Q: The target is a STAS domain-containing protein from Gammaproteobacteria, with the sequence MLEIKQNGAVLQFVGELNCHTVVAHWPFKLLATMPKQAVFDLGGLLHVDTAGLAWLIQQLAKAQQLGISLKFQQMPEQLRSLANVSDVLALLPTD

The starting minibinder is MSELERVVEDIERNLRYLRRLRKKGGKSPKFREFFDVMLRVFFEILERIERKMARRRAEEEEK

Predicted structure:
């Protein structure tokens, strides 16, 4: 189960981000409607698998293509650990 | 099981799922794009992991 809520420039993710929920949100049309400075609030993600991580990386690439400055906030430790093991943590725009 | 092995296994599991969906999705251009994108990112992650492992092996051989 994944729910994505927009509050202005912030997209709040709640639930699971995995191969099943990622497929359900393809294509992710909401990104193209975001302001030029957008934020993914990831604090509600209970679990992210490698498909979820790959999807997030693709959203960063898509945001760049669209001219949107995308940042991640509230990254859960589980996701941070997965990104670190996958050697992609440095690619993620966290603060 | 090591952290690296768990990540590789997760990628392999997801690849199996995507292949099953590809069979069901058939010729959909949107699904084909999704499949190609996910595959590309998965292979980049695997390549990064392999480089990390190769670097560690080279360091051990220098001792």
């Amino acid at each position: 189960m994944l729910e994505i809520k927009q509050n202005g420039a912030v997209l709040q993710f709640v639930g699971e981000l995995n191969c099943h929920t990622v497929v359900a949100h393809w294509p992710f049309k909401l990104l193209a409607t975001m302001p030029k400075q957008a934020v993914f609030d990831l604090g509600g993600l209970l679990h992210v698998d490698t498909a979820g991580l790959a999807w997030l990386i693709q959203q960063l690439a898509k945001a760049q293509q669209l001219g949107i400055s995308l940042k991640f906030q509230q990254m859960p430790e589980q996701l941070r650990s997965l990104a670190n093991v996958s050697d992609v943590l440095a690619l993620l725009p966290t603060d | 099981m090591s952290e690296l092995e768990r990540v590789v296994e997760d990628i392999e599991r997801n690849l199996r799922y995507l292949r099953r969906l590809r069979k069901k999705g058939g010729k959909s251009p949107k699904f084909r794009e999704f499949f190609d994108v996910m595959l590309r990112v998965f292979f980049e992650i695997l390549e990064r992991i392999e480089r990390k492992m190769a670097r560690r092996r080279a360091e051990e051989e220098e001792k």

A: Nothing here is measured in a lab: the structures and the effects of substitutions alike come from computational prediction.

Q: What does Leu21Phe+Phe34Trp+Arg48Lys+Ile49Val do to the binder?

A: The modelled interface deteriorates sharply. In the starting design, which is the reference, Leu21 and Phe34 sit against the target's Val23, Arg48 forms a salt bridge with its Asp87, and Ile49 touches its Ser86. The variant has no reliable placement, so neither its contacts nor the responsible substitution can be identified.

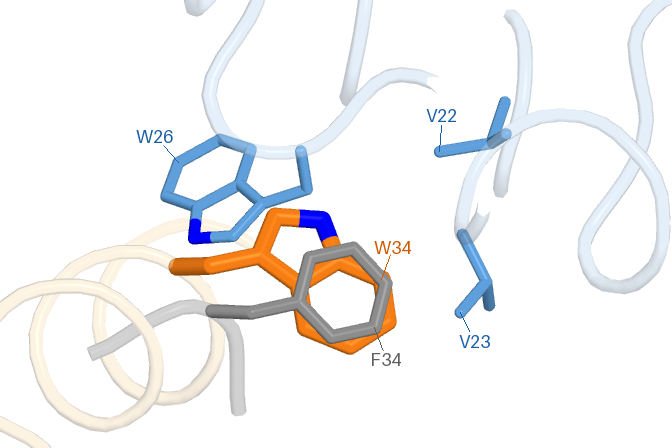
Phe34Trp near the target's Val22, Val23 and Trp26, with the old side chain gray, the new one orange and target residues blue. Throughout, dashed lines are the polar contacts of just the one model drawn; the discussion ignores those that don't recur across predictions.

Q: How does Glu33Lys fare, in the binder's second helix?

A: It is predicted to be harmless, with no gain, so the reference stays. Glu33 rests against the target's Trp26, whereas lysine finds no lasting partner. Nearby contacts shuffle, and the binder's Phe31 picks up Trp26, which may explain why reversing the charge costs nothing.

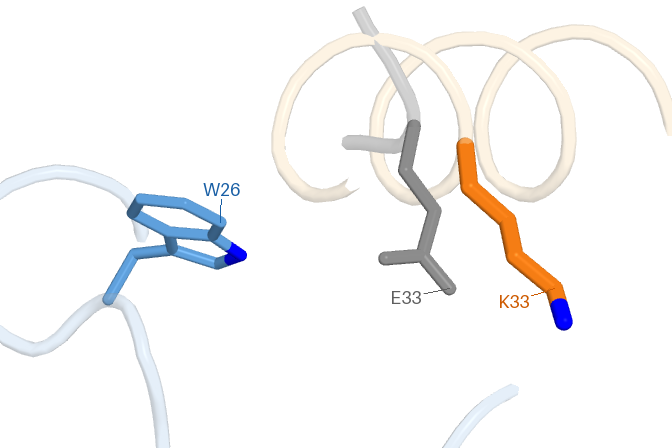
Glu33Lys beside the target's Trp26.

Q: And Phe34Trp alone?

A: That variant is far less likely to bind, by the model. Phe34 fits against the target's Val22, Val23 and Trp26; tryptophan keeps the latter two but loses Val22. The larger double ring probably cannot settle as well into this hydrophobic patch. It could be enough to explain the earlier combination's result.

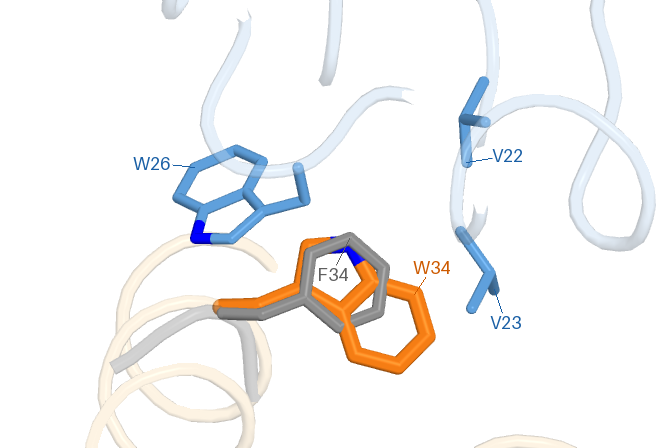
Phe34Trp with the target's Val22, Val23 and Trp26.

Q: What about Lys30Arg?

A: The prediction comes out level, and the substitution is not kept. Lys30 has a backbone hydrogen bond with the target's Trp26. Arginine instead lies against Trp26 and Pro27, with its positive charge near the target's Lys29. The added packing may simply offset the lost bond and the repulsion.

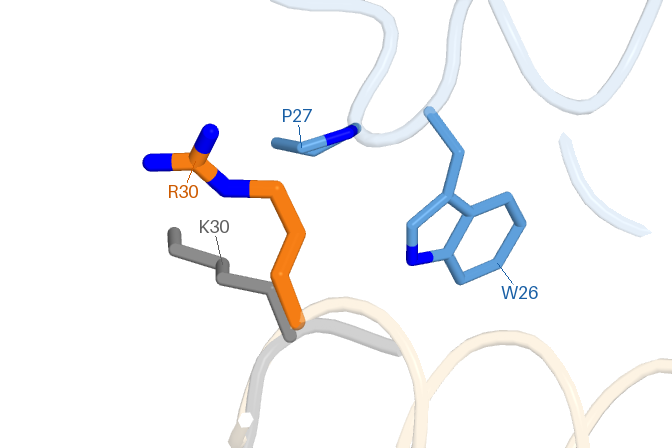
Lys30Arg by the target's Trp26 and Pro27.

Q: What happens with Tyr17Phe+Pro29Gly+Val41Ile+Ile49Ala?

A: The modelled interface is about as good as before, so the reference stands. Phe17 keeps tyrosine's contacts with the target's Cys19 and His20, and binder position 29 stays out of the interface. Ile41 adds the target's Gln58, while Ala49 only grazes Val85 and Ser86, where isoleucine sat against Ser86. Gains and losses could be cancelling.

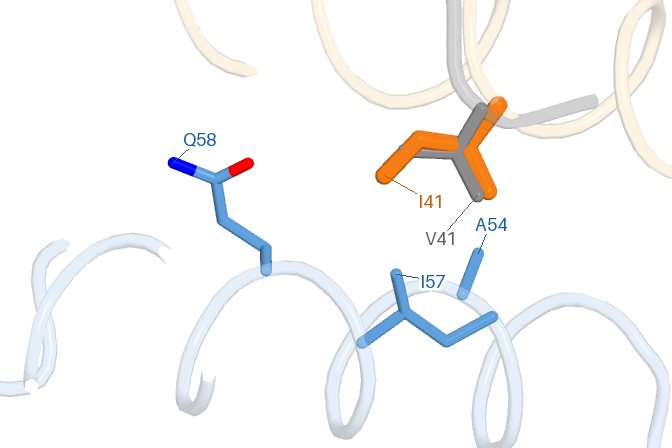
Val41Ile among the target's Ala54, Ile57 and Gln58.

Q: What does Asp10Ser do, in the first helix?

A: It is predicted to be neutral and is not carried forward. Asp10 hydrogen-bonds to the target's Thr50, including its backbone, but sits near the similarly negative Asp49. Serine removes that repulsion and still bonds to Thr50, though it gives up the backbone bond. A small polar side chain seems sufficient here.

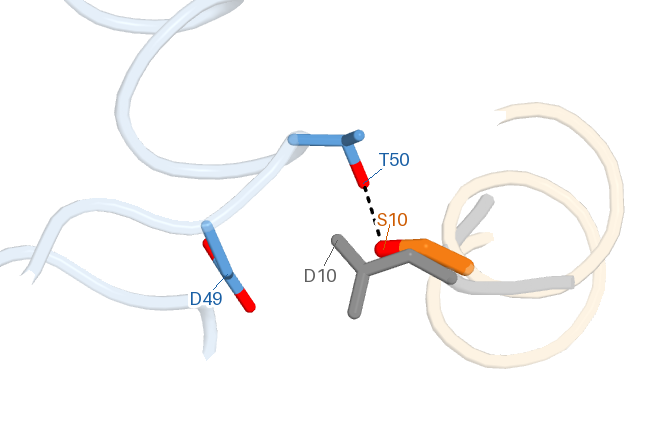
Asp10Ser next to the target's Asp49 and Thr50.

Q: How does Val41Ile do by itself?

A: It comes out ahead in the prediction and becomes the reference. Valine touches Ala54 and Ile57 on a target helix; isoleucine, one carbon larger, holds both and reaches Gln58. It probably fills spare room while staying hydrophobic. The accompanying substitutions apparently masked this benefit earlier.

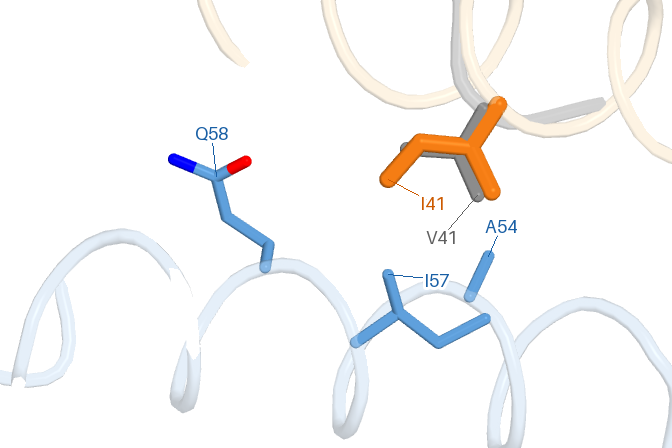
Val41Ile against the target's Ala54, Ile57 and Gln58.

Q: What does Lys30Arg do on this background?

A: The modelled interface is essentially no better or worse, and lysine stays. Lys30 here bonds with the target's Trp26, touches Pro27 and lies near Lys29. Arginine keeps Pro27 and hydrogen-bonds to the backbones of both Val23 and Trp26. An extra bond on paper need not bring a predicted gain.

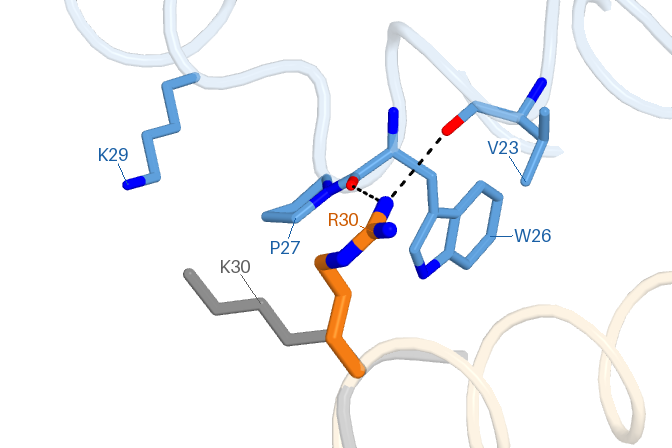
Lys30Arg with the target's Val23, Trp26, Pro27 and Lys29.

Q: And Asp10Tyr?

A: It is predicted to be very harmful. The model can no longer place the binder with confidence, so nothing can be said of tyrosine's contacts. Since aspartate and serine both fit against the target's Thr50, a plausible reading is that this spot has no room for an aromatic ring.

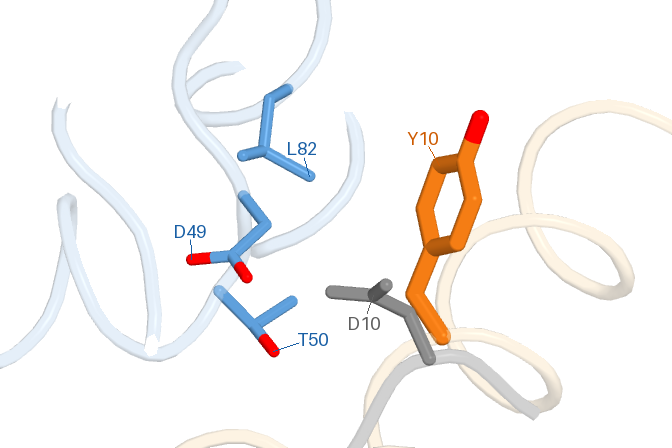
Asp10Tyr near the target's Asp49, Thr50 and Leu82.

Q: What about Asp10Thr+Lys30Leu+Phe42Ser+Ile45Asn?

A: The variant falls far behind in the prediction, with no dependable pose. In the reference, Phe42 covers the target's Thr50, Ala51 and Ala54, and Ile45 meets its Ser86. Making both polar plausibly weakens the hydrophobic center of the interface, but the hydrogen-bonding Asp10 and Lys30 change too, so the blame cannot be assigned.

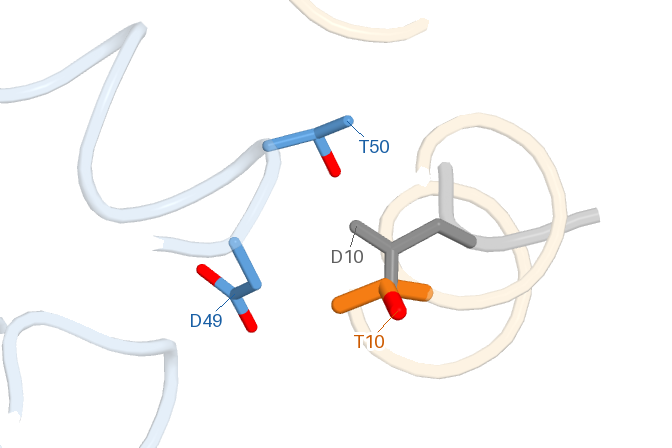
Asp10Thr, with the variant laid onto the reference pose, by the target's Asp49 and Thr50.

Q: How does Val7Met fare?

A: It is less likely to bind, by the model. Val7, in the first helix, touches the target's Leu82 and Val85, and methionine extends to Thr50 and Ser86 as well. However, the binder's Ile45 loses Ser86 and its Arg48 loses the salt bridge to Asp87. The longer side chain seems to gain contacts by unsettling the second helix.

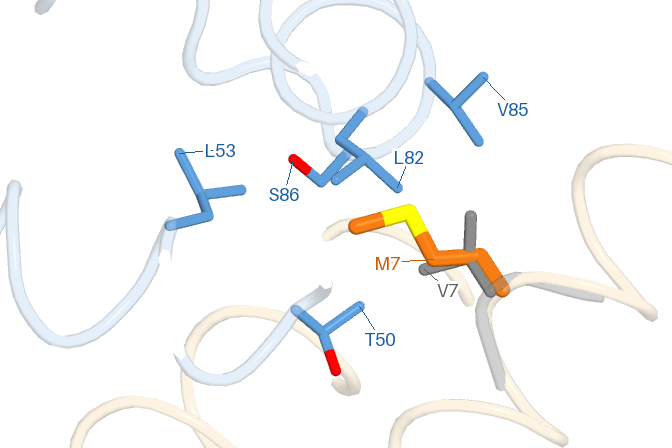
Val7Met among the target's Thr50, Leu53, Leu82, Val85 and Ser86.

Q: What comes of Leu4Trp+Phe31Leu+Ile49Asn+Lys52Ser?

A: The modelled interface deteriorates. Trp4 touches the target's Val85 as leucine did, but Leu31 only skims Val23, Asn49 gives up Ser86, and Ser52 loses lysine's hydrogen bond to the Asn84 backbone. The salt bridge from the binder's Arg48 to Asp87 also goes. A looser hold on this end of the site is a likely cause, though no substitution is isolated.

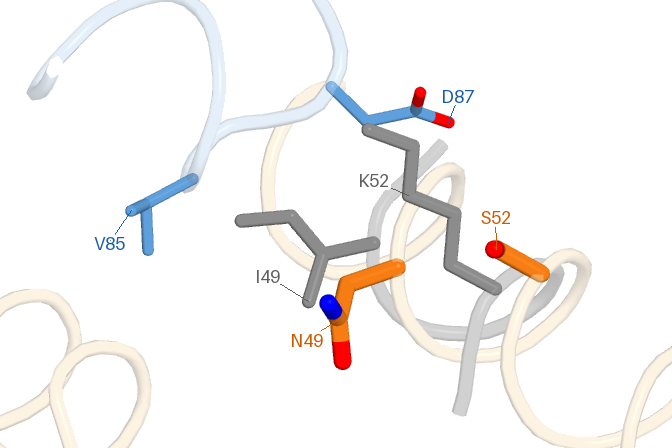
Lys52Ser and Ile49Asn, with the old binder laid onto the new pose, near the target's Val85 and Asp87.

Q: And Val7Tyr+Phe34Val+Val37Trp+Ile49Trp?

A: This set is predicted to be strongly harmful, and no trustworthy pose emerges. Large aromatics replace three compact side chains that face the target's Val85, Trp26 and Ser86, while Phe34 shrinks beside the target's Val22 and Val23. Crowding and a cavity are both possible, so preserving hydrophobicity without shape appears insufficient.

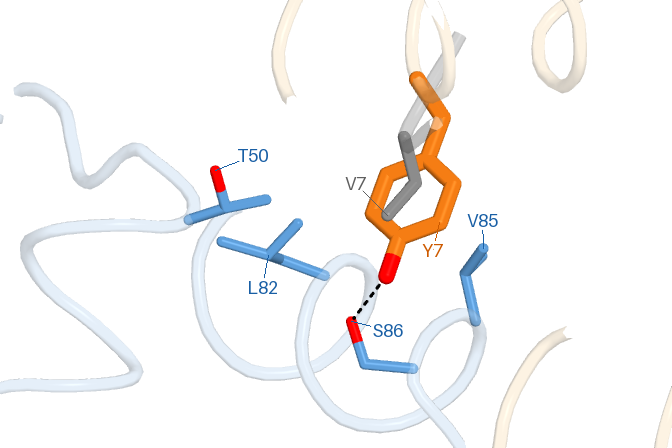
Val7Tyr near the target's Thr50, Leu82, Val85 and Ser86.

Q: What does Tyr17Trp+Leu18Asp+Glu33Gln+Lys52Met do?

A: The variant is much less likely to bind, by the model, and its position on the target is uncertain. Tyr17 hydrogen-bonds to the target's His20 in the reference, and Lys52 to the Asn84 backbone, a bond methionine's side chain cannot make. Leu18 has no stable target contact, but aspartate there might disturb the binder's own helix. These possibilities cannot be separated.

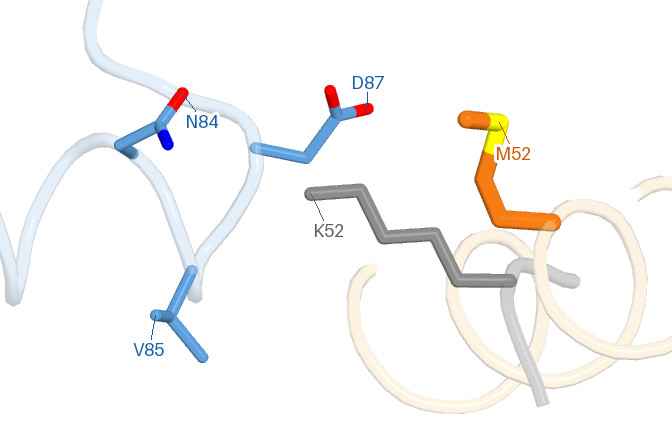
Lys52Met, with the variant laid onto the reference pose, by the target's Asn84, Val85 and Asp87.

Q: How about Glu33Asp+Phe34Trp+Phe42Tyr+Ile49Thr?

A: It comes out a long way behind in the prediction. Tyr42 adds hydrogen bonds to the target's Thr50 and Ala51 backbone, but Trp34 loses Val22 and Val23, Asp33 leaves Trp26, and Thr49 hardly reaches Ser86. The binder's Arg48 also loses its salt bridge. Phe34Trp is a natural suspect given its effect alone, leaving tyrosine's own value unknown.

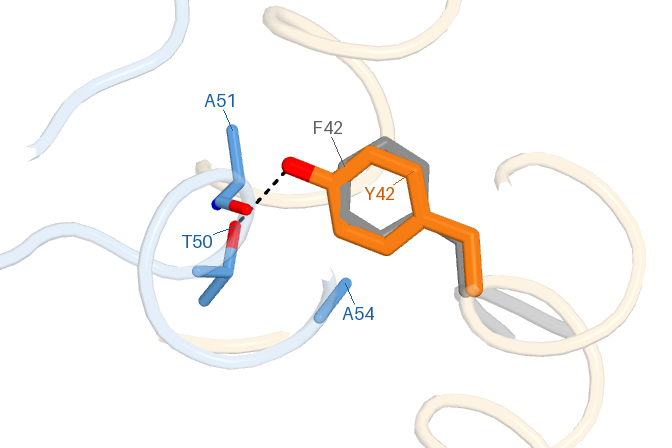
Phe42Tyr over the target's Thr50, Ala51 and Ala54.

Q: What happens with Leu4Thr?

A: The modelled interface improves, and this variant becomes the reference. Leu4, near the start of the first helix, leans on the target's Val85, whereas threonine scarcely touches it. The contacts do not explain the gain, though they suggest this edge position needs no large hydrophobic side chain.

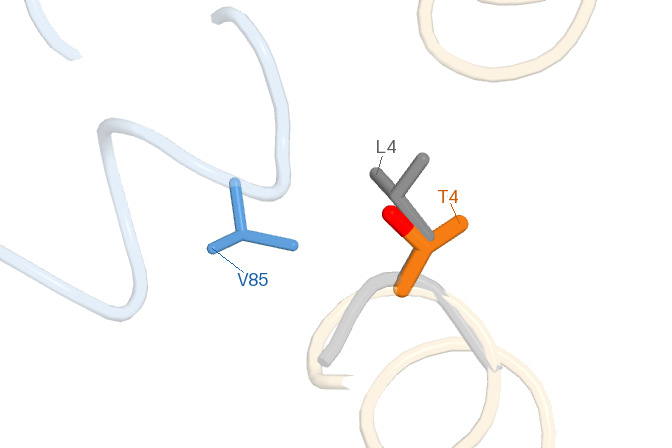
Leu4Thr beside the target's Val85.

Q: And Tyr17Phe+Leu18Gly+Lys30Arg+Glu33Asp?

A: Together they are predicted to be helpful, and all four enter the reference. Arg30 hydrogen-bonds to the backbone at the target's Val23 and Trp26, and Asp33 bonds to Trp26, which glutamate merely touched. Phe17 stays on Cys19 and His20 without tyrosine's hydrogen bond, while Gly18 has no lasting target contact. The binder's Leu21 and Phe31 also meet Val23. A better hold around Trp26 may be the reason, but Lys30Arg alone was neutral, and no single substitution can take the credit.

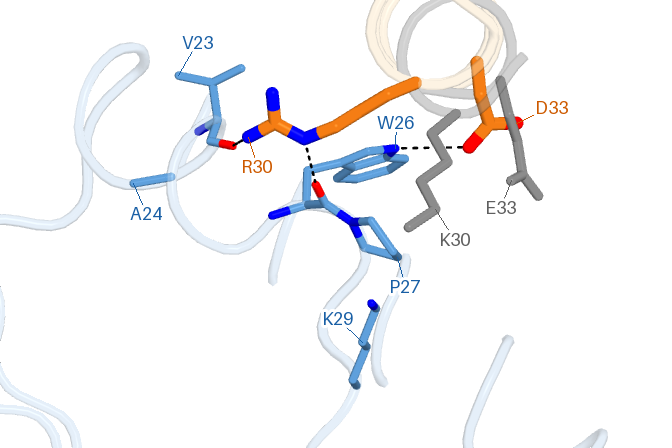
Lys30Arg and Glu33Asp by the target's Val23, Ala24, Trp26, Pro27 and Lys29.

Q: What does Val37Ile do?

A: The modelled interface deteriorates greatly, so valine stays. Both side chains touch the target's Trp26 and Gln58, but with isoleucine the binder's Asp33 and Met38 lose Trp26, and its Phe31 loses Val23. The extra carbon that suits position 41 probably acts here as a wedge in an already snug spot.

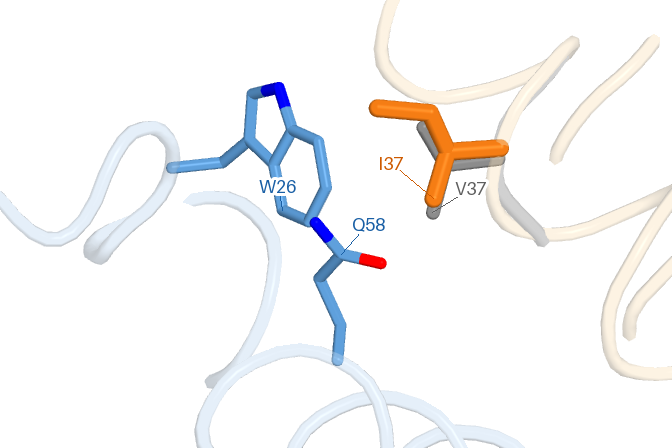
Val37Ile between the target's Trp26 and Gln58.

Q: Which design is best overall?

A: The one carrying Leu4Thr+Tyr17Phe+Leu18Gly+Lys30Arg+Glu33Asp+Val41Ile. It comes out far ahead of the start in the prediction, with a confidently modelled interface. Its sequence is MSETERVVEDIERNLRFGRRLRKKGGKSPRFRDFFDVMLRIFFEILERIERKMARRRAEEEEK

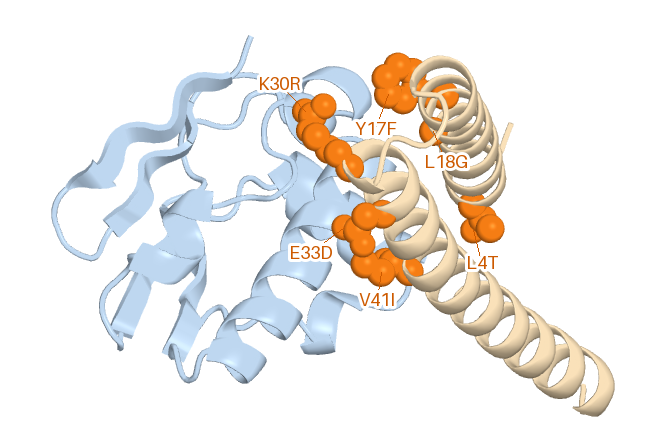
The whole final complex, with the target pale blue, the binder pale orange and side chains that differ from the start as orange spheres.

Q: What does this target want from a binder?

A: The predictions favor a closely fitted hydrophobic face on the second helix. That means phenylalanine at binder position 34 against the target's Val22, Val23 and Trp26, a compact valine at 37, and isoleucine at 41 against Ala54, Ile57 and Gln58. The binder's Met38 and Phe42 complete this center, with Ile45 and Ile49 on the target's Ser86, though none of those four is varied alone.

Polar contacts surround that face. In the first helix, the predictions favor a small hydrogen-bonding residue at 10, aspartate or serine, which addresses the target's Thr50 alongside the binder's Asn14. Valine suits position 7, and threonine the edge position 4. In the best design, Arg30 and Asp33 hold the target's Trp26 loop, while Arg48 and Lys52 hold its Asp87 and Asn84. Several variants that fall behind lose the salt bridge to Asp87, so it looks worth preserving.

The main thing to avoid is extra bulk at binder positions 7, 10, 34 and 37. A larger side chain is predicted to help where it reaches new surface without displacing its neighbors' contacts, as at 41.